Side-chain replacements in a minibinder against a bacterial NTF2 family protein

A proline in a target loop stood out at this site, with a binder loop and two binder helices gathered around it. The target was a bacterial nuclear transport factor 2 family protein, and the design was a 68-residue minibinder. Every structure and outcome here came from computation, not from an assay.

Target sequence: MNSIRETAEQFFDACETGKGWAVCRQYCRPDATFSAQADALAAVTTVEGYTEWMKGMFTPAPDASYEIRSFAVDEQRGNVIGFAIFRGTHTGPGGPVPPTGKRVEADYVYIMDFEGGKIRHLTKVWNDAFSLKQLGWM

Starting binder sequence: SKEAKRAELRRLLAEVEATSMAEEEKEEALGKIRAVLDDPDASEETVRKEIFKVEILLGIMRSIELHQ

Co-folded model of the target and the binder:
């Protein structure tokens, strides 16, 4: 049986390496919800949708990777927070413009709220405009 | 339902067409959407997965267009 920290670490890795909902769902409640203030994610309301969004990013940026900068449990609130940097280069198809060859280095935060040992809600904090400018999409 | 998902994908097709996305990339995206809609044997899961892909592009285009 995994702690919420271990479950959060496993979810974070599966999600950020583009494994999609097929893998990520084991760490989540089936109805787990998602929110972000980033305009690029405004229509995404489920963790399923978000994990598929992340998987989709590996097509335009096949070299995508992430680096954890801080990972902490708030025991009293029952959540886990991960601050990381996402890196990739726009070399693949499937984006809004032809491959730019430009590199992204994106700061972001996951706040993973738990219920019954599984993720019930994921909040992402991300400056999408900054990242999209780096990629040459803006 | 499968019919509801197909109707949603048709609505999203119109949204992609209306974006300022680069023409070649737009035609590629539209072609993939149409391929799913034109396949009477496409499962609900196949339609749902295409909806997710299209929502990615539309979200990105929303951000781009708001910051023009």
């Amino acid at each position: 049986m995994n702690s919420i920290r271990e479950t959060a670490e496993q979810f974070f890795d599966a999600c950020e390496t583009g494994k999609g909902w097929a893998v990520c769902r084991q760490y989540c409640r089936p109805d787990a919800t998602f929110s972000a203030q980033a305009d690029a994610l405004a229509a995404v309301t489920t963790v399923e949708g978000y994990t598929e969004w992340m998987k989709g990013m590996f097509t335009p940026a096949p070299d995508a990777s992430y680096e954890i900068r801080s990972f902490a449990v708030d025991e009293q609130r029952g959540n886990v927070i991960g601050f990381a940097i996402f890196r990739g280069t726009h070399t693949g198809p499937g984006g809004p413009v032809p491959p730019t060859g430009k590199r992204v280095e994106a700061d972001y935060v996951y706040i993973m709220d738990f219920e019954g040992g599984k993720i019930r809600h994921l909040t992402k904090v991300w400056n999408d405009a900054f990242s999209l400018k780096q990629l040459g999409w803006m | 339902s499968k019919e509801a998902k197909r109707a949603e994908l048709r609505r999203l097709l119109a949204e992609v067409e209306a974006t300022s996305m680069a023409e070649e990339e737009k035609e590629e995206a539209l072609g993939k959407i149409r391929a799913v809609l034109d396949d009477p044997d496409a499962s609900e899961e196949t339609v749902r997965k295409e909806i997710f892909k299209v929502e990615i592009l539309l979200g990105i285009m929303r951000s781009i267009e708001l910051h023009q």

That proline, target Pro96, met binder Met21, Ala22, Glu25, Ile60 and Ile64. Binder helix 3 supplied most of the interface, running from target Glu48 past Trp53 to Asp39 and Asp128. Each variant carried replacements in the parent sequence, meaning the best design up to that point.

The first variant, p.Leu66Val, shortened a helix 3 leucine that rested against target Asp39. It was predicted to be a much weaker binder than the parent sequence. Val66 hardly reached Asp39, so its shortness, or its poorer fit to a helix, may have been responsible.

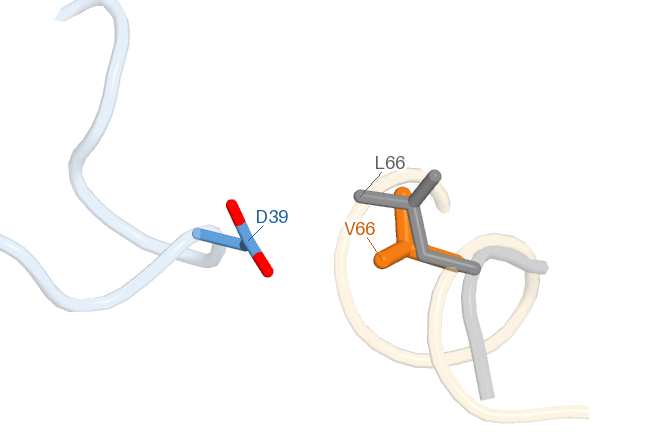
Replacement p.Leu66Val beside target Asp39, with the old side chain gray, the new one orange and the target blue. The close-ups each come from a single predicted structure, whose polar contacts are dashed; a bond that most other predictions lack is treated as absent in the text.

In p.Arg62Met, methionine replaced a helix 3 arginine that grazed target Asp39 and Ala42. Against the parent sequence, it lost heavily on predicted binding. Met62 lay against both residues, but the binder docked differently. A positive charge near Asp39 may have helped orient it.

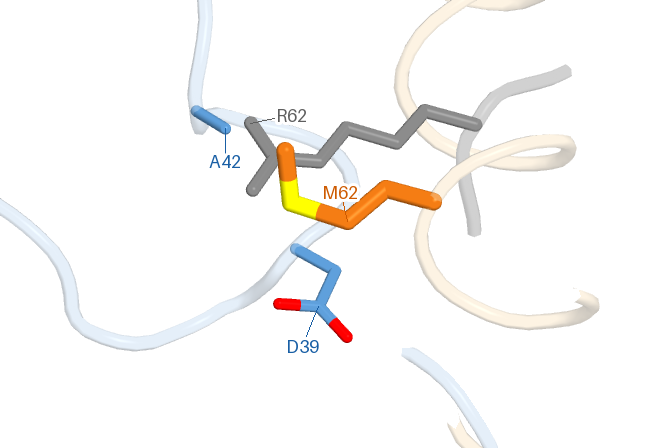
Replacement p.Arg62Met with target Asp39 and Ala42.

The pair p.Glu23Pro/p.Leu57Ile changed a helix 2 glutamate without lasting target contact and a helix 3 leucine that skimmed target Gly94, Gly95 and Pro96. Together they improved modelled binding, and both entered the parent sequence. Neither position changed its contacts, although binder Ile60 gained target Met57 and binder Ile64 lost target Met138. The contacts neither explained the gain nor singled out a replacement.

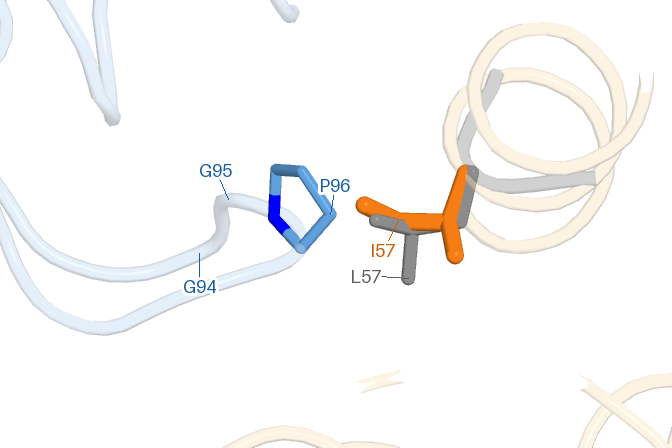
Replacement p.Leu57Ile with target Gly94, Gly95 and Pro96.

Next, p.Ile60Phe enlarged a helix 3 residue seated among target Met57, Pro96 and Trp137. This variant was computed to be a weaker binder. The ring added target Ala40, Trp53 and Leu132 but left Pro96, while binder Ala22 and Phe52 lost packing, suggesting that its bulk disturbed the wider fit.

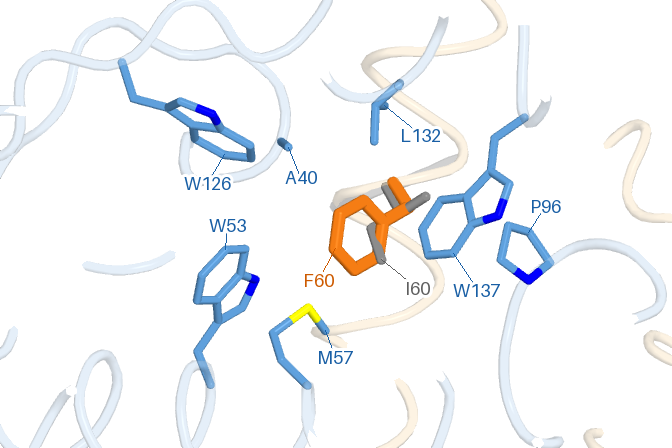
Replacement p.Ile60Phe among target Trp53, Met57, Pro96 and Trp137.

With p.Gly59Arg, a long side chain appeared where helix 3 brushed target Asp39 and Ala40. It lost by a wide margin on predicted binding. The binder could not be placed reliably, perhaps because arginine had no room there.

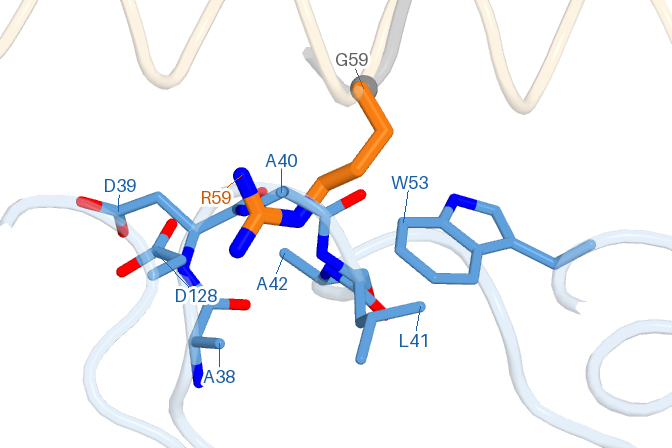
Replacement p.Gly59Arg laid onto the earlier pose, near target Asp39 and Ala40.

The replacement p.Ser63Lys removed a helix 3 serine that touched target Asp39 and Ala40 and hydrogen-bonded to Asp128. It made modelled binding much worse. Lys63 formed salt bridges with both aspartates, but the binder shifted, and its Ala22 and Glu25 left target Pro96. The charge pairs apparently could not repay that loss.

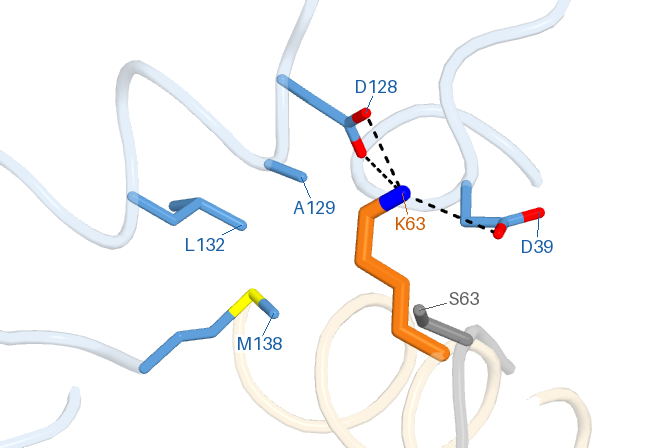
Replacement p.Ser63Lys near target Asp39 and Asp128, with the old binder laid onto the new pose.

In p.Ala22Ser/p.Arg48Gln, the loop alanine had shared a backbone hydrogen bond with target Pro96 and touched Val97, while the helix 3 arginine had formed a salt bridge with target Glu48. The variant was predicted to be a far weaker binder. In a different pose, Ser22 held nothing steadily and Gln48 met target Glu52. Either lost anchor could have mattered.

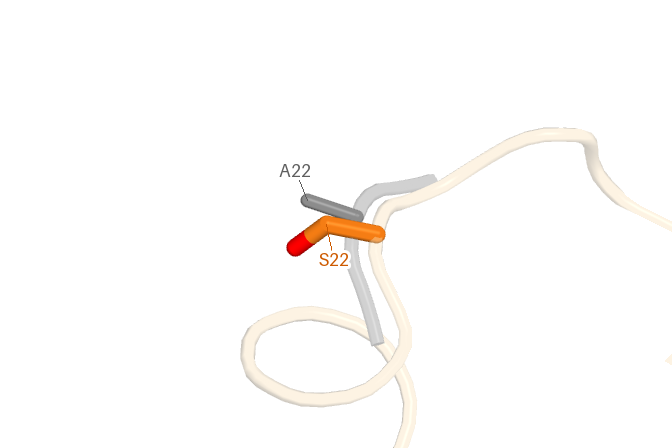
Replacement p.Ala22Ser, with the old binder laid onto the new pose and no target residue close enough to draw.

The variant p.Ile64Thr put a smaller, polar residue where helix 3 pressed on target Pro96 and Trp137. It fell far behind the parent sequence on computed binding. The binder docked differently and Thr64 had no stable partner, consistent with a need for isoleucine's particular nonpolar fit here.

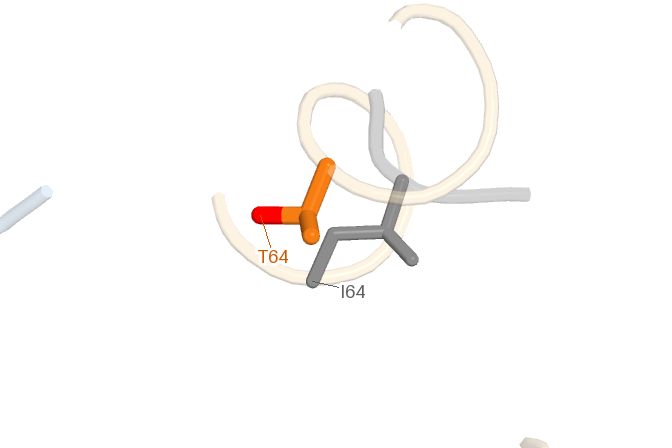
Replacement p.Ile64Thr, with the old binder overlaid on the new pose and no target residue in range.

At the same contact with target Pro96 and Trp137, p.Ile64Leu changed only the branching. It made predicted binding much worse. The pose shifted, Leu64 lost steady contact, and binder Ala22 and Glu25 left Pro96. Shape therefore seemed to matter along with hydrophobicity.

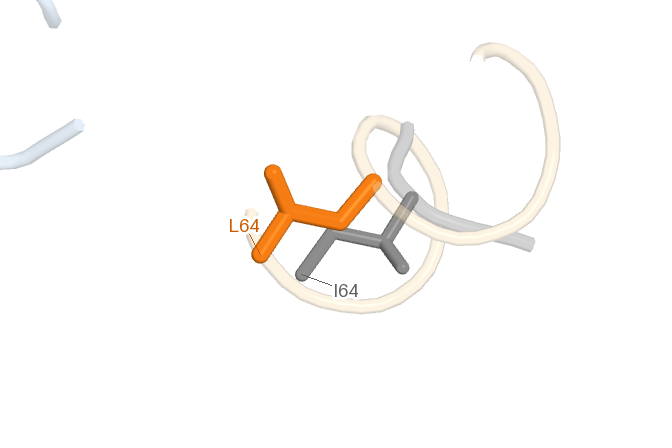
Replacement p.Ile64Leu, with the old binder overlaid on the new pose and no target residue nearby.

The pair p.Glu25Asp/p.Leu66Glu altered the helix 2 glutamate lying along target Pro96, Val97 and Pro98, and the leucine on target Asp39. The result was a much weaker predicted binder. In its different pose, Asp25 was disengaged and Glu66 sat near Asp39. Shorter reach and charge repulsion were both plausible causes.

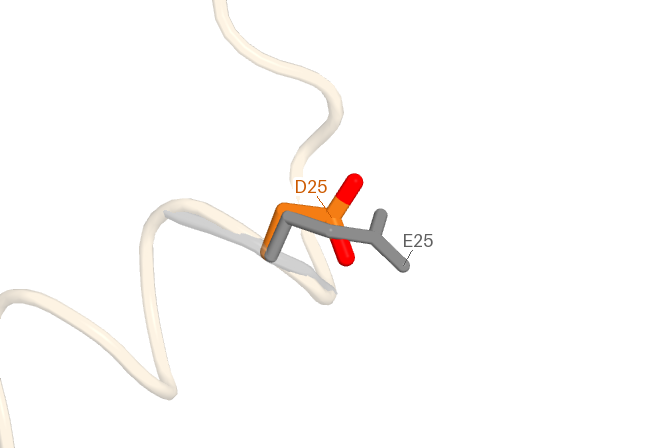
Replacement p.Glu25Asp, with the old binder laid onto the new pose and no target residue in range.

In p.Phe52Tyr/p.His67Asn, both in helix 3, the phenylalanine had covered target Glu48, Gly49 and Glu52, and the histidine target Ala129 and Met138. The variant lost on modelled binding. Tyr52 kept its packing and added a hydrogen bond to Glu48, while Asn67 gave up Ala129. That loss, or the cost of desolvating a hydroxyl, may have outweighed the bond.

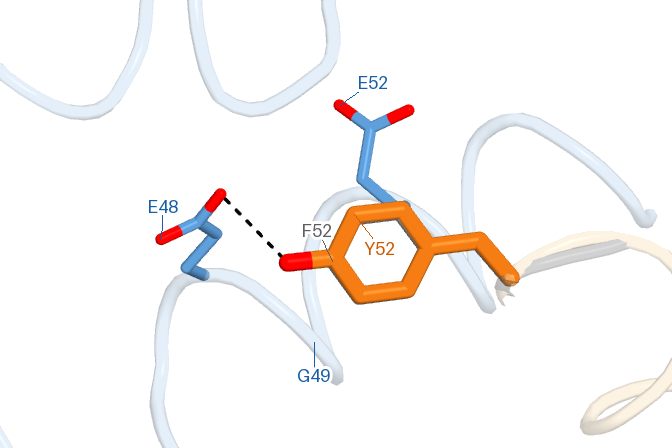
Replacement p.Phe52Tyr with target Glu48, Gly49 and Glu52.

Then p.Glu25Trp/p.Gly59Asn added bulk at the contact with target Pro96 through Pro98 and at the close approach to target Asp39 and Ala40. It made computed binding far worse. No reliable pose emerged. Crowding at binder position 59 would fit the arginine result, but tryptophan could also have contributed.

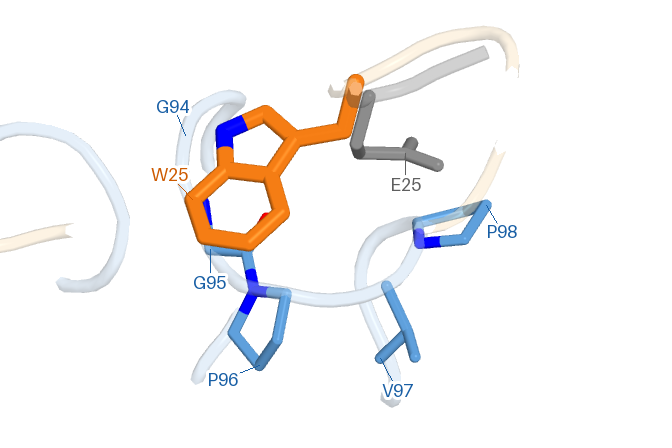
Replacement p.Glu25Trp with target Gly94 through Pro98.

The pair p.Ala22Arg/p.Arg48Phe changed the alanine on target Pro96 and Val97 and the arginine paired with target Glu48. This was predicted to be a much weaker binder. Phe48 settled on target Glu52, Lys55 and Gly56 in a shifted pose, while binder Arg22 and Glu25 came off the proline loop. New aromatic packing apparently could not replace the old anchors.

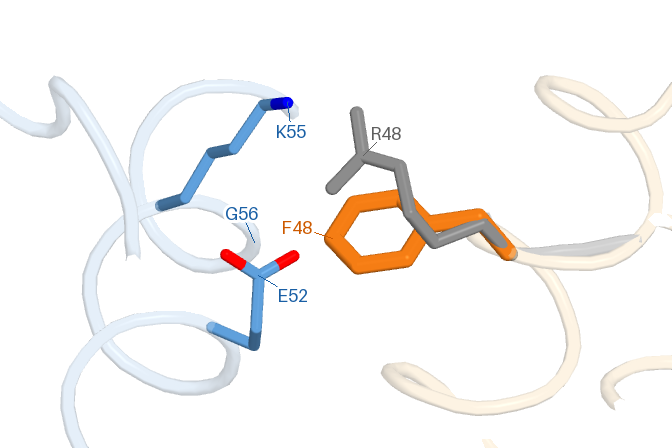
Replacement p.Arg48Phe near target Glu52, Lys55 and Gly56, with the old binder laid onto the new pose.

In p.Ile60Lys/p.Ile64Met, both isoleucines had touched target Pro96 and Trp137, and Ile60 also target Met57. The variant trailed the parent sequence on predicted binding. In a different pose, Lys60 met target Ala42 and formed a salt bridge with Asp39, while Met64 found no steady partner. The nonpolar patch probably suited a charge poorly, though the replacements were not separated.

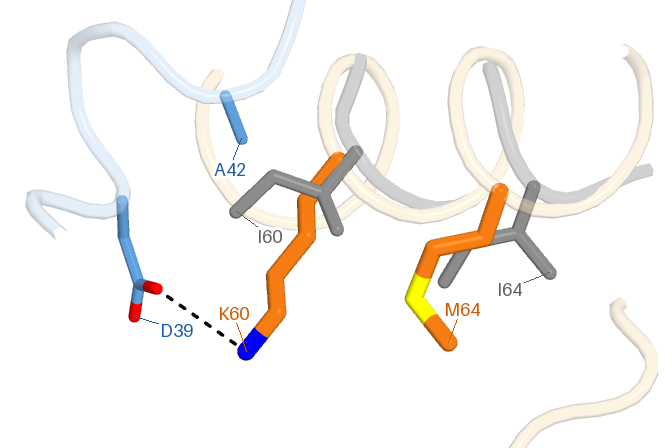
Replacements p.Ile60Lys/p.Ile64Met with target Asp39 and Ala42, and the old binder laid onto the new pose.

The variant p.Ile57Ala/p.Ile60Met changed the light contact with target Gly94 through Pro96 and the packing against target Met57, Pro96 and Trp137. It made modelled binding much worse. Ala57 fell out of contact, and Met60 lay on target Trp53, Leu132 and Trp137. Both had left Pro96, a possible cause.

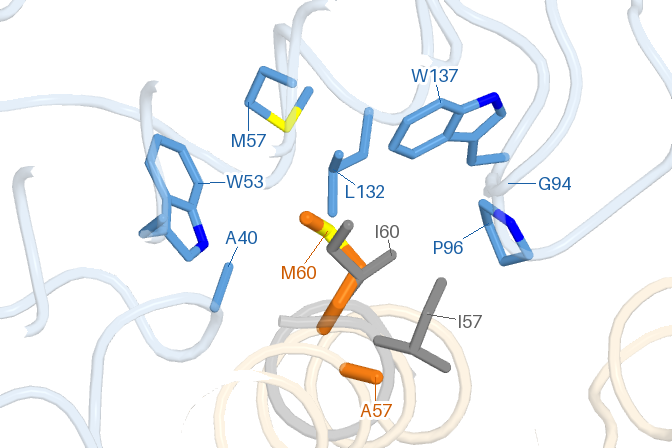
Replacements p.Ile57Ala/p.Ile60Met among target Trp53, Pro96, Leu132 and Trp137.

With p.Ile56Phe, a ring replaced the helix 3 isoleucine resting on target Trp53. The variant was predicted to be a much stronger binder and became the parent sequence. Phe56 kept Trp53 and reached target Gly56, Met57 and Pro60. Binder Ile60 traded target Met57 for Trp53, and binder Arg62 settled on target Ala42. The ring probably covered nonpolar surface beyond isoleucine's reach.

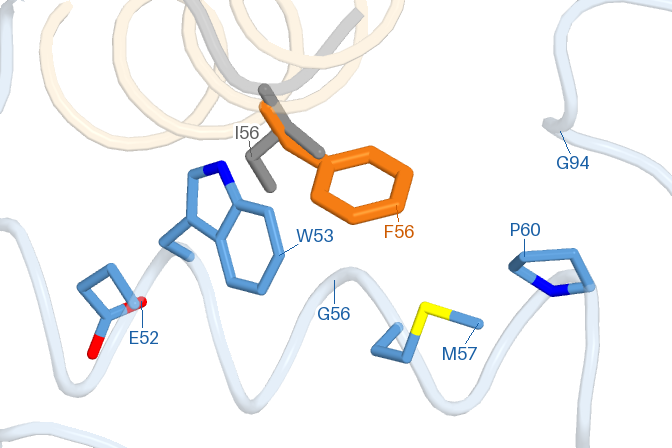
Replacement p.Ile56Phe with target Trp53, Gly56, Met57 and Pro60.

In p.Ile57Phe/p.Ile60Gln, the first isoleucine now lay against target Gly95 and Pro96, and the second against target Trp53, Pro96 and Trp137. The pair lost heavily on computed binding. Phe57 touched target Gly94 and Gly95, Gln60 kept only Trp137, and binder Met61 also lost Pro96. Uncovering the proline again seemed costly.

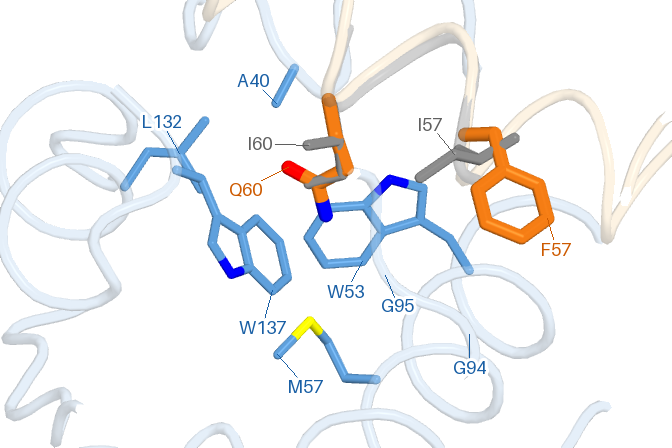
Replacements p.Ile57Phe/p.Ile60Gln among target Trp53, Gly94, Gly95 and Trp137.

The pair p.Phe56His/p.Ile64Leu changed the ring spanning target Trp53, Gly56, Met57 and Pro60, and the isoleucine on target Pro96 and Trp137. It made predicted binding worse. His56 hydrogen-bonded to the Trp53 backbone but lost Pro60. Leu64 stayed engaged this time, adding target Leu132 and Met138. The smaller, polar ring may have hurt, although leucine had already fared poorly alone.

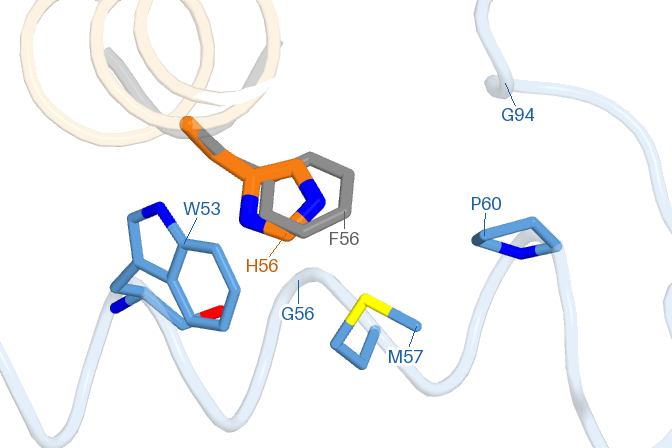
Replacement p.Phe56His with target Trp53, Gly56, Met57 and Pro60.

The best design was p.Glu23Pro/p.Ile56Phe/p.Leu57Ile, with a confidently modelled interface and far better predicted binding than the start.

Final binder sequence: SKEAKRAELRRLLAEVEATSMAPEEKEEALGKIRAVLDDPDASEETVRKEIFKVEFILGIMRSIELHQ

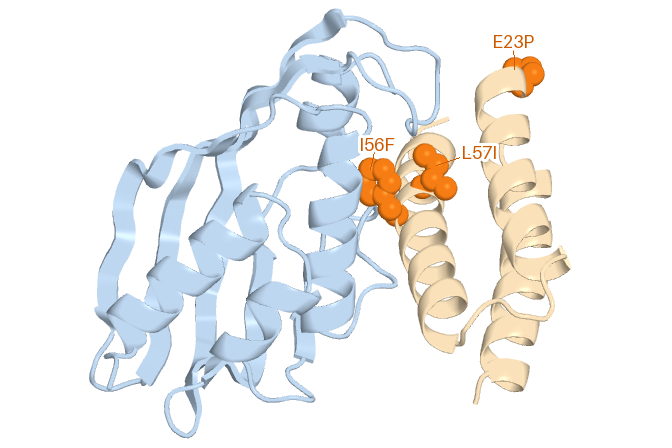
The final complex, with the target pale blue, the binder pale orange and the changed side chains as orange spheres.

The predictions favored a binder that enclosed target Pro96, using its Ala22 backbone, Met21, Glu25 and nonpolar Ile57, Ile60, Met61 and Ile64. Isoleucine was preferred at binder positions 60 and 64, beside target Trp137, and phenylalanine at binder position 56, over target Trp53 and Pro60. Near target Glu48, the predictions favored keeping the binder's positive Arg48 and aromatic Phe52. Near target Asp39 and Asp128, they favored the binder's small Gly59 and Ser63, flanked by Arg62, Leu66 and His67. They disfavored bulk at binder positions 59 and 63, polar residues at 60 and 64, and new contacts gained at the expense of the proline loop.